# Mutations in an antibody Fv modelled against A-type ATP synthase subunit F

The target was archaeal A-type ATP synthase subunit F: MELAVVGNGEFVTGFRLAGIKKIFEVNNGELEPTVEKILEDREVGILVMHGDDLNGLPEMLRNTISESVEPTVVTLGGSGESSNLREKIKQSVGVDLWK

Starting Fv, numbered sequentially along each chain: VH: QITLKESGPTLVKPTQTLTLTCTFSGFSINDILIRPSWIRQPPGKALEWLALIYYDDEKYNNPSLKSRLTVTKDTSKNQVVLTMTNMDPVDTATYYCARGILLRGLDYWGQGTLVTVSS VL: DIQMTQSPSSLSTSVGDRVTITCRASQGIRRRLAWYQQKPGKAPKLLIYEASRLQSGVASRFSGSGSGTDFTFTISSLQPEDVATYFCQQYFSIPSTFGQGTKLEIK

Co-folded model of the target and the binder:
Amino acid sequence: MELAVVGNGEFVTGFRLAGIKKIFEVNNGELEPTVEKILEDREVGILVMHGDDLNGLPEMLRNTISESVEPTVVTLGGSGESSNLREKIKQSVGVDLWK
Amino acid sequence: QITLKESGPTLVKPTQTLTLTCTFSGFSINDILIRPSWIRQPPGKALEWLALIYYDDEKYNNPSLKSRLTVTKDTSKNQVVLTMTNMDPVDTATYYCARGILLRGLDYWGQGTLVTVSS
Amino acid sequence: DIQMTQSPSSLSTSVGDRVTITCRASQGIRRRLAWYQQKPGKAPKLLIYEASRLQSGVASRFSGSGSGTDFTFTISSLQPEDVATYFCQQYFSIPSTFGQGTKLEIK
Repeated sequence: MELAVVGNGEFVTGFRLAGIKKIFEVNNGELEPTVEKILEDREVGILVMHGDDLNGLPEMLRNTISESVEPTVVTLGGSGESSNLREKIKQSVGVDLWK
Repeated sequence: QITLKESGPTLVKPTQTLTLTCTFSGFSINDILIRPSWIRQPPGKALEWLALIYYDDEKYNNPSLKSRLTVTKDTSKNQVVLTMTNMDPVDTATYYCARGILLRGLDYWGQGTLVTVSS
Repeated sequence: DIQMTQSPSSLSTSVGDRVTITCRASQGIRRRLAWYQQKPGKAPKLLIYEASRLQSGVASRFSGSGSGTDFTFTISSLQPEDVATYFCQQYFSIPSTFGQGTKLEIK
């Protein structure tokens, strides 16, 4: 089970430098298809994305994400940042990405 | 308000090609989360998944039926078409179309159509 | 292909009883499991998805649990209208596959 990150260049750079393998750098219009593919990726257990990106998705996709357990979708930044999964990410990658 | 309706022949002779059409109402088959799907059920037997198609025309067929299956879609009519070649009496079944949703299985089904393959 | 094995193949019990049906996958499918109810002459009806999520409009007496290879479907208090055949389905890998079904009857 792996960690994946989706977002723009600014968002993903820290994760890339921390050695995360599944980095999905996206532009406008690419986010929805990319998230759809990550949710079906049998190797991904955690998806990290920015809260503003999540909030900007169509309602049906947001509802699908909120129901997803494998992968669990966590947000960093914005008003919807996930708290209890920060520790799980730290354990998985060995770095606290919220500092 | 959401409906799925299978249409096509109910009787087919061995070796002929079966063509079934599913017409979807109440949602678009081009939604990124929706996977129009085909399933069949021989009388008194288990369900067998046949195929699905993605919004971008990516298709997946049951490998046990290999090149016998073709699935296509017509977005303008909100329809999906199943074609199955070289029909045999063992292919006698009720054929269903269904709406697949990402991470949700098959949430709406058509009523099904019984296709009988006999001489 | 991933084989789905249901147990029991048939079950007869009384109104008000708790019903338990199990489904085992031949390899791990995470939580990509759905439960369906099928009455004679009708299409299947989705009850549970993602192993434990109740489909909208489905009675709360239906529930599901499990992850990986072992899954359980429960009817907390059997009602007369629950007489049907129940199927599990994995949608983790292609081809998607169904269990052989459990025929539920009332004594």

All structures and binding effects described here were computed, and none is an experimental observation.

## Heavy CDR-H3, heavy CDR-H1 and light CDR-L1

Heavy p.Arg104Leu, in CDR-H3, was predicted to destabilize the complex greatly and was dropped. Arginine had formed a salt bridge with target Glu67, which leucine cannot do. The candidate could not be placed reliably on the target, so the lost charge pair is only a likely cause.

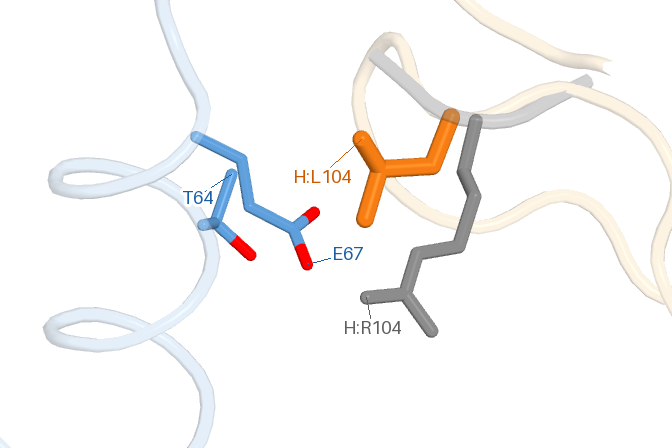
Heavy p.Arg104Leu is overlaid on the earlier pose, with the old side chain gray, the new one orange, and target Thr64 and Glu67 blue. The close-ups each come from a single predicted structure, whose polar contacts are dashed; the text follows the consensus of the predictions, so the two can differ.

With heavy p.Ile32Arg, in CDR-H1, predicted affinity decreased, and isoleucine stayed. It had rested against Glu32, Pro33 and Glu36 on a target helix. The arginine's contacts were uncertain, but nearby glutamates were apparently not enough to make a long, charged side chain suitable.

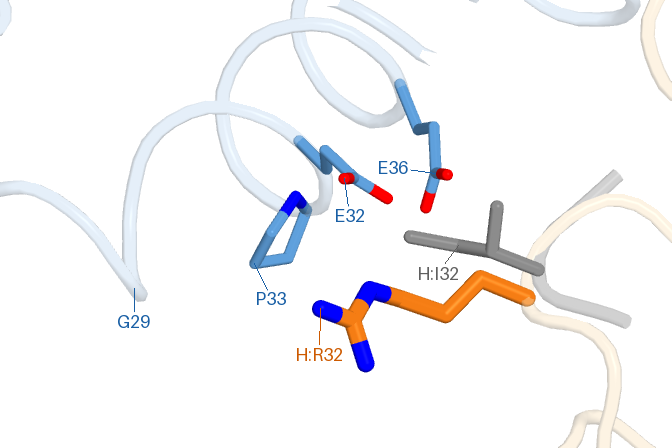
Heavy p.Ile32Arg is shown with target Glu32, Pro33 and Glu36.

Heavy p.Ile32Trp/light p.Arg30Ala sharply decreased predicted affinity and was discarded. In CDR-L1, light Arg30 had paired with target Glu70 and hydrogen-bonded to the target backbone at Asp41, Arg42 and Val44. Alanine's side chain can do neither, and tryptophan may have crowded the helix. No dependable structure emerged, and the two effects could not be separated.

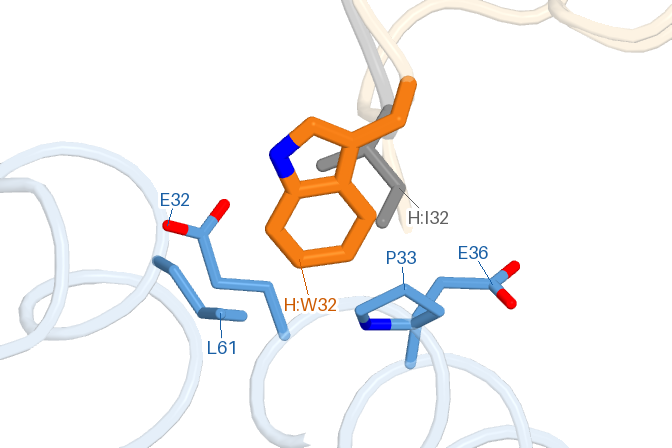
Heavy p.Ile32Trp is overlaid on the earlier pose near target Glu32, Pro33, Glu36 and Leu61.

Light p.Arg30Trp was predicted to destabilize the complex, leaving the starting design in place. The binding geometry was unresolved, but an aromatic ring probably could not replace arginine's charge and its spread of hydrogen-bond donors.

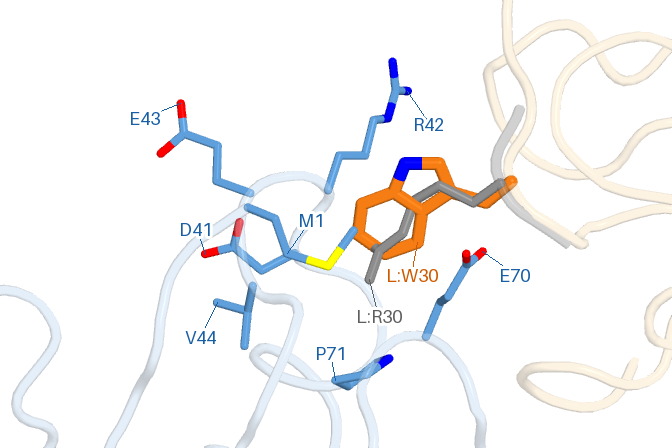
Light p.Arg30Trp is shown with target Asp41, Arg42, Val44 and Glu70.

## The heavy chain along target Glu32 to Glu40

Heavy p.Tyr54Lys, in CDR-H2, greatly increased predicted affinity and gave the best design so far. Tyrosine had lain against target Glu40 and hydrogen-bonded to it, whereas lysine formed salt bridges with both Glu36 and Glu40. Pairing with these acids, a helical turn apart, apparently outweighed the nearby positive charge of target Lys37 and the loss of CDR-H3 contacts between heavy Leu102 and target Thr64 and between heavy Leu103 and target Ser68.

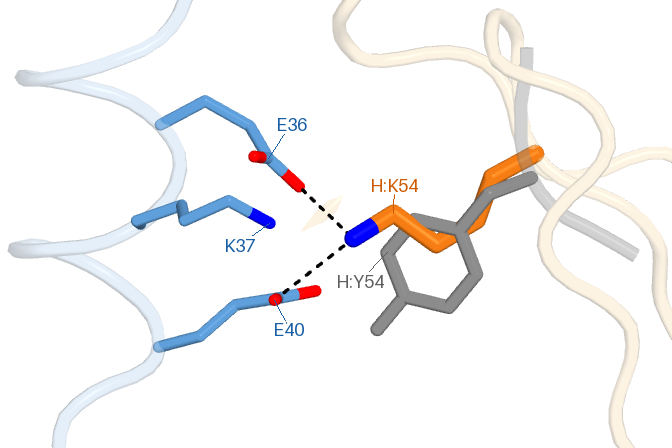
Heavy p.Tyr54Lys is shown with target Glu36, Lys37 and Glu40.

Heavy p.Ile32Val left predicted affinity about the same and was not adopted. The shorter side chain gave up target Pro33 but still met Glu32 and Glu36, suggesting that isoleucine's extra methyl group was dispensable.

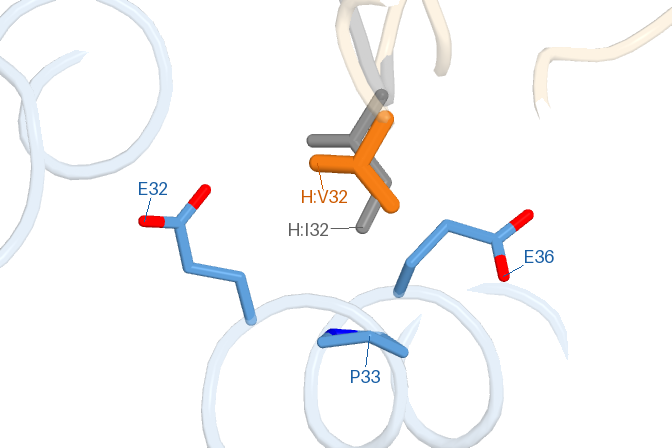
Heavy p.Ile32Val is shown with target Glu32, Pro33 and Glu36.

Heavy p.Ile32Val/p.Tyr60Arg was predicted to stabilize the complex, and both mutations were carried forward. In CDR-H2, heavy Tyr60 had made no consistent contact, but arginine reached target Glu40 in a salt bridge. Because valine alone had been neutral, the gain probably came from this added charge pair.

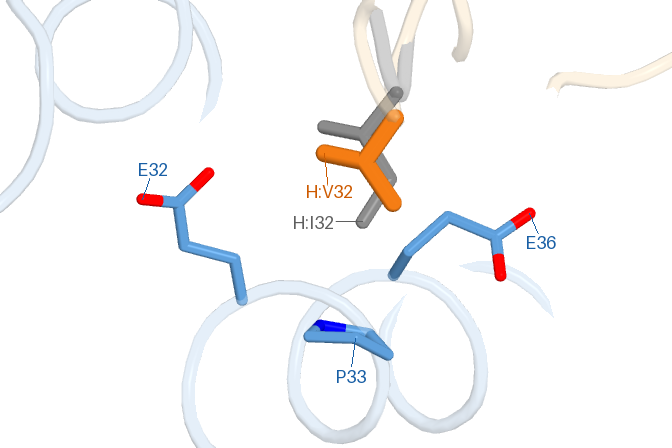
Heavy p.Ile32Val is shown in this candidate beside target Glu32, Pro33 and Glu36.

## The light-chain contacts and heavy CDR-H1

Light p.Arg30Ile/p.Tyr49Lys decreased predicted affinity and was rejected. Isoleucine still touched target Glu70 but lost the salt bridge, along with contacts to Met1 and Arg42. Lysine at light framework position 49 only grazed target Glu67, where tyrosine had provided packing and a hydrogen bond. Either loss could have been responsible.

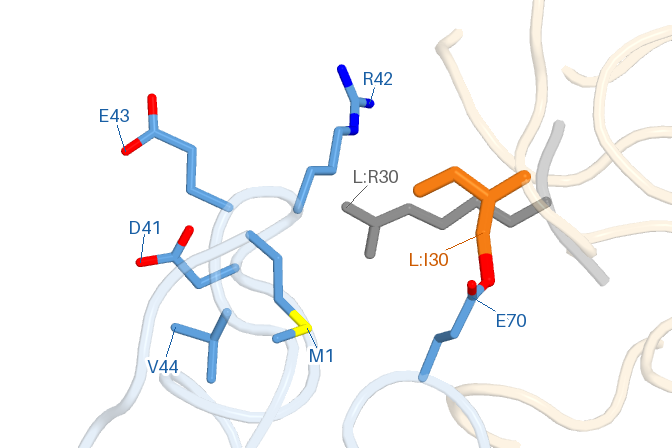
Light p.Arg30Ile is shown with target Met1, Arg42 and Glu70.

Predicted affinity was essentially unchanged by heavy p.Leu33Gly/light p.Arg53Lys, which was not kept. Glycine surrendered most of leucine's hydrophobic contact with target Met60 and Leu61. The CDR-L2 lysine stayed against target Glu67 without arginine's hydrogen bond to its backbone. New contacts, from heavy Tyr55 to target Pro33 and from light Arg30 to target Val44, may have compensated.

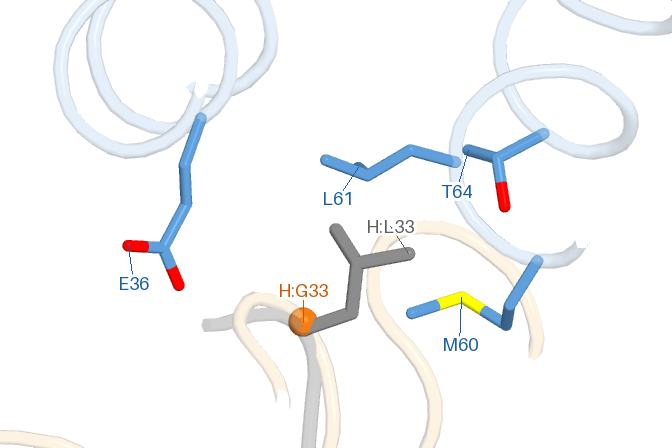
Heavy p.Leu33Gly is shown with target Glu36, Met60 and Leu61.

Heavy p.Arg35Ile, in CDR-H1, was predicted to destabilize the complex severely and was set aside. Arginine had bridged target Glu36 and Glu40. The candidate's placement was unreliable, but a hydrophobic side chain would presumably deprive both acids of an important partner.

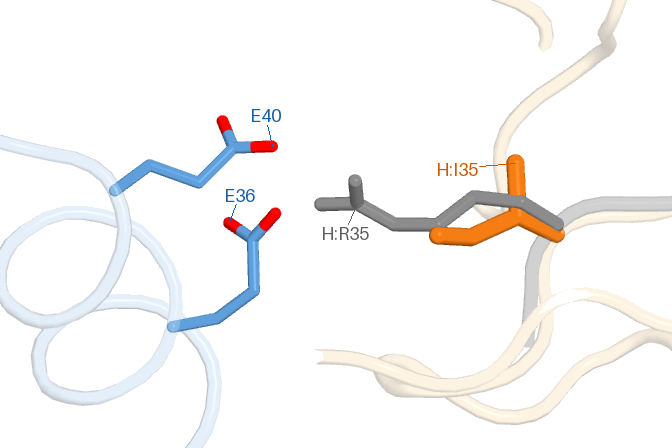
Heavy p.Arg35Ile is overlaid on the earlier pose beside target Glu36 and Glu40.

Light p.Arg53Val/p.Phe92Tyr made no appreciable difference to predicted affinity and was not retained. Valine scarcely reached target Glu67. In CDR-L3, tyrosine preserved phenylalanine's packing and backbone hydrogen bond with target Arg42, so its hydroxyl appeared to add little.

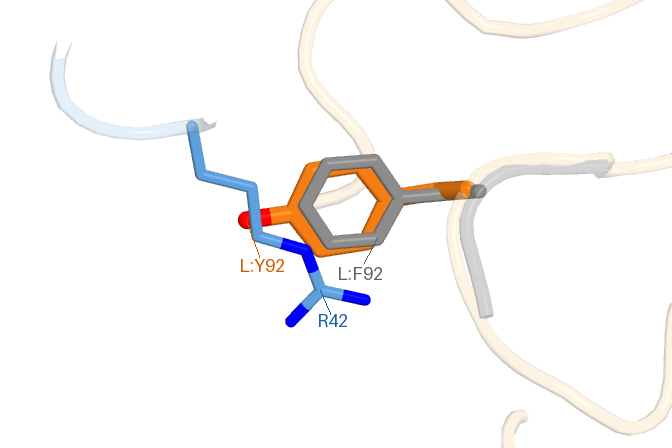
Light p.Phe92Tyr is shown with target Arg42.

Heavy p.Arg35Lys/p.Ile101Ser produced a large decrease in predicted affinity and was dropped. Lysine kept the salt bridges to target Glu36 and Glu40, and CDR-H3 position 101 remained marginal to target Met60. Elsewhere, some packing was gained, but heavy Arg60 lost its bridge to target Glu40. A disturbed charge network is plausible, although the contacts did not fully explain the drop or single out either mutation.

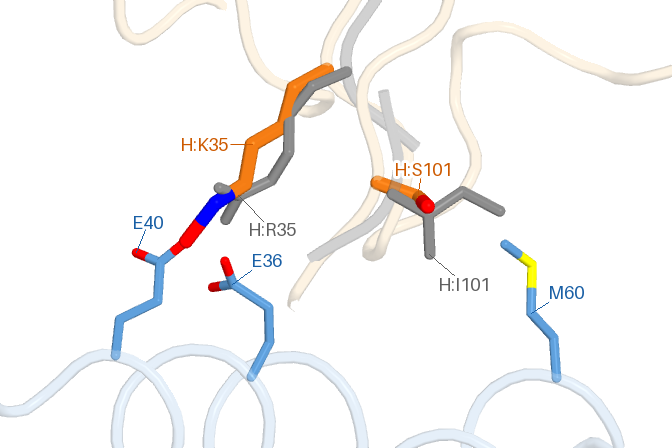
Heavy p.Arg35Lys/p.Ile101Ser is shown with target Glu36, Glu40 and Met60.

## Loops facing the target helices

With heavy p.Leu103Ile, in CDR-H3, predicted affinity decreased, so leucine remained. Isoleucine kept the contact with target Thr64 and added Leu39, which does not explain the decline. Branching closer to the backbone may have suited this loop less well.

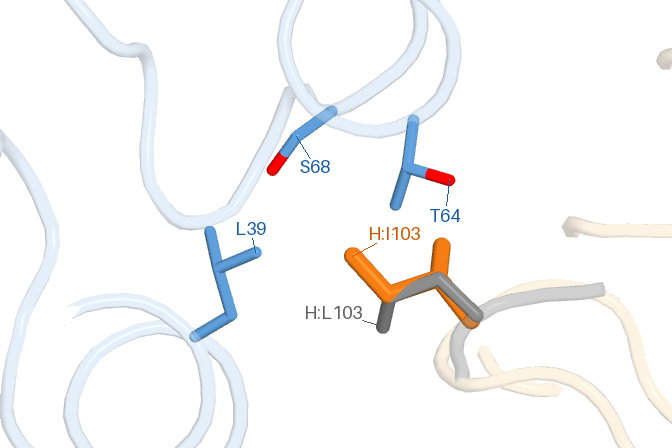
Heavy p.Leu103Ile is shown with target Leu39, Thr64 and Ser68.

Light p.Arg53Ser left the predicted stability of the complex about level and was not adopted. Serine lost arginine's packing and hydrogen bond with target Glu67 and found no lasting replacement. Together with the lysine and valine candidates, this suggested that light position 53 contributed little.

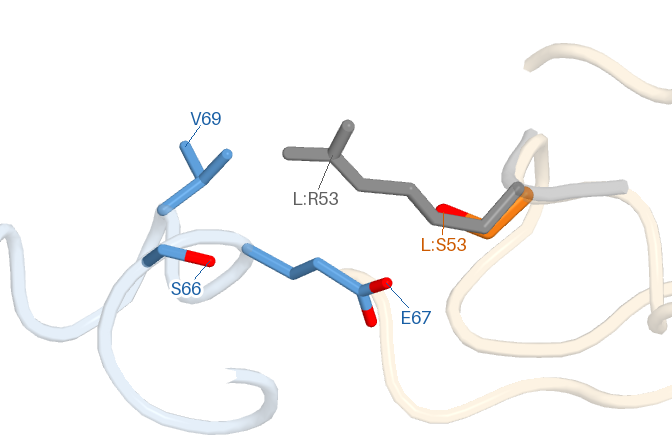
Light p.Arg53Ser is shown with target Ser66, Glu67 and Val69.

The reversion heavy p.Lys54Tyr was predicted to destabilize the complex strongly, and lysine was kept. In the best design so far, lysine paired with target Glu36, whereas tyrosine only brushed Glu36 and Glu40. Heavy Arg60 also lost its salt bridge, and light Phe92 its hydrogen bond to target Arg42. This again pointed to the value of positive charge at heavy position 54.

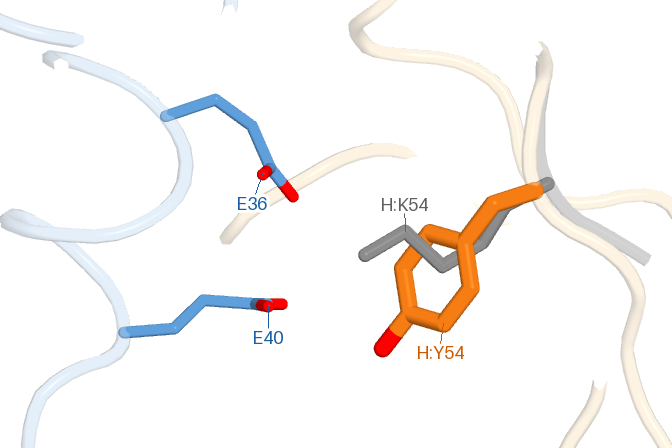
Heavy p.Lys54Tyr is shown with target Glu36 and Glu40.

Heavy p.Leu102Val, in CDR-H3, decreased predicted affinity and was discarded. Leucine had spanned target Glu36, Leu39 and Glu40, while valine met only Glu40. The shorter side chain probably lacked the reach to cover this helical face.

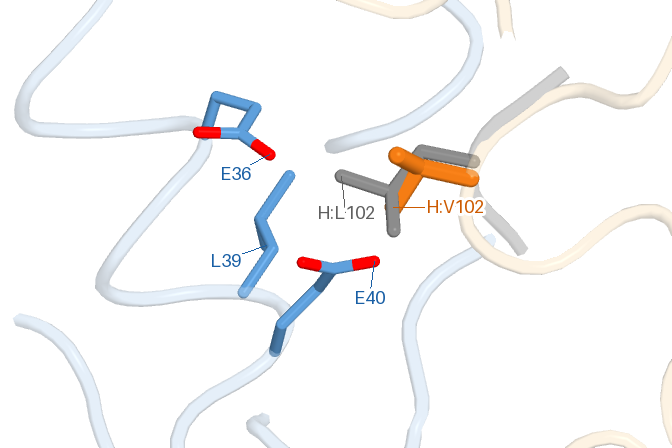
Heavy p.Leu102Val is shown with target Glu36, Leu39 and Glu40.

Heavy p.Leu33Val, in CDR-H1, was predicted to stabilize the complex and was adopted. Valine maintained contact with target Met60 and Leu61. Heavy Asp31 now also met target Met60, and heavy Leu102 and Leu103 regained target Thr64 and Ser68, respectively. A smaller side chain may have let the loops settle closer while preserving hydrophobic contact that glycine could not supply.

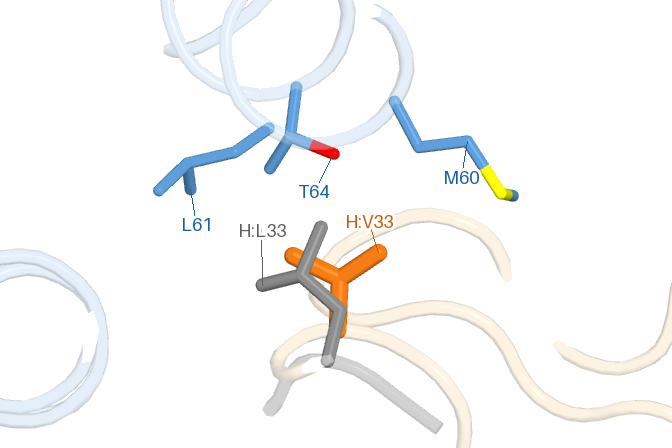
Heavy p.Leu33Val is shown with target Met60, Leu61 and Thr64.

## The whole interface

The best design overall carried heavy p.Ile32Val/p.Leu33Val/p.Tyr54Lys/p.Tyr60Arg and an unchanged light chain. Its predicted affinity was far above that of the starting design, and its interface was modelled with confidence.

Final Fv: VH: QITLKESGPTLVKPTQTLTLTCTFSGFSINDVVIRPSWIRQPPGKALEWLALIKYDDEKRNNPSLKSRLTVTKDTSKNQVVLTMTNMDPVDTATYYCARGILLRGLDYWGQGTLVTVSS VL: DIQMTQSPSSLSTSVGDRVTITCRASQGIRRRLAWYQQKPGKAPKLLIYEASRLQSGVASRFSGSGSGTDFTFTISSLQPEDVATYFCQQYFSIPSTFGQGTKLEIK

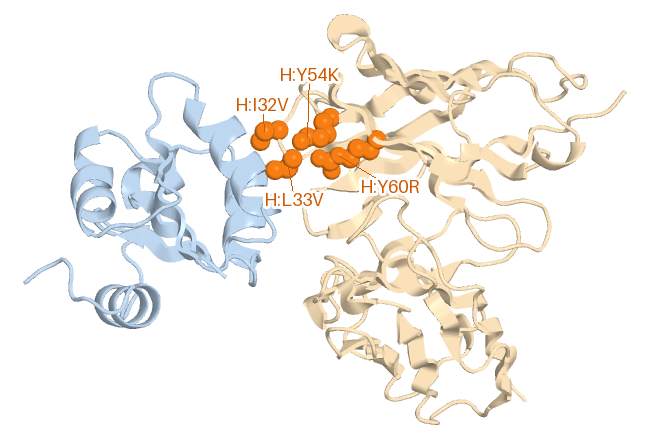
The final complex is shown with the target pale blue, the binder pale orange and the mutated side chains as orange spheres.

Above all, the predictions favored positive side chains placed to pair with the target's glutamates. Heavy Arg35, Lys54 and Arg60 served the target's Glu36 and Glu40 patch, heavy Arg104 met target Glu67, and light Arg30 met target Glu70. Every candidate that removed one of these charges lost predicted affinity. Charge was not useful everywhere, since arginine was unfavorable at heavy position 32 and dispensable at light position 53.

Around these salt bridges, the predictions favored compact hydrophobic residues in CDR-H1, with valine or isoleucine at heavy position 32 and valine at 33, the latter against target Met60 and Leu61. Leucine was preferred at heavy positions 102 and 103. Light Tyr49 and an aromatic residue at light position 92 contacted target Glu67 and Arg42, respectively, although neither position was tested alone. The modelled results argued against neutralizing the key charges, placing large residues at heavy position 32, and exchanging the CDR-H3 leucines for β-branched side chains.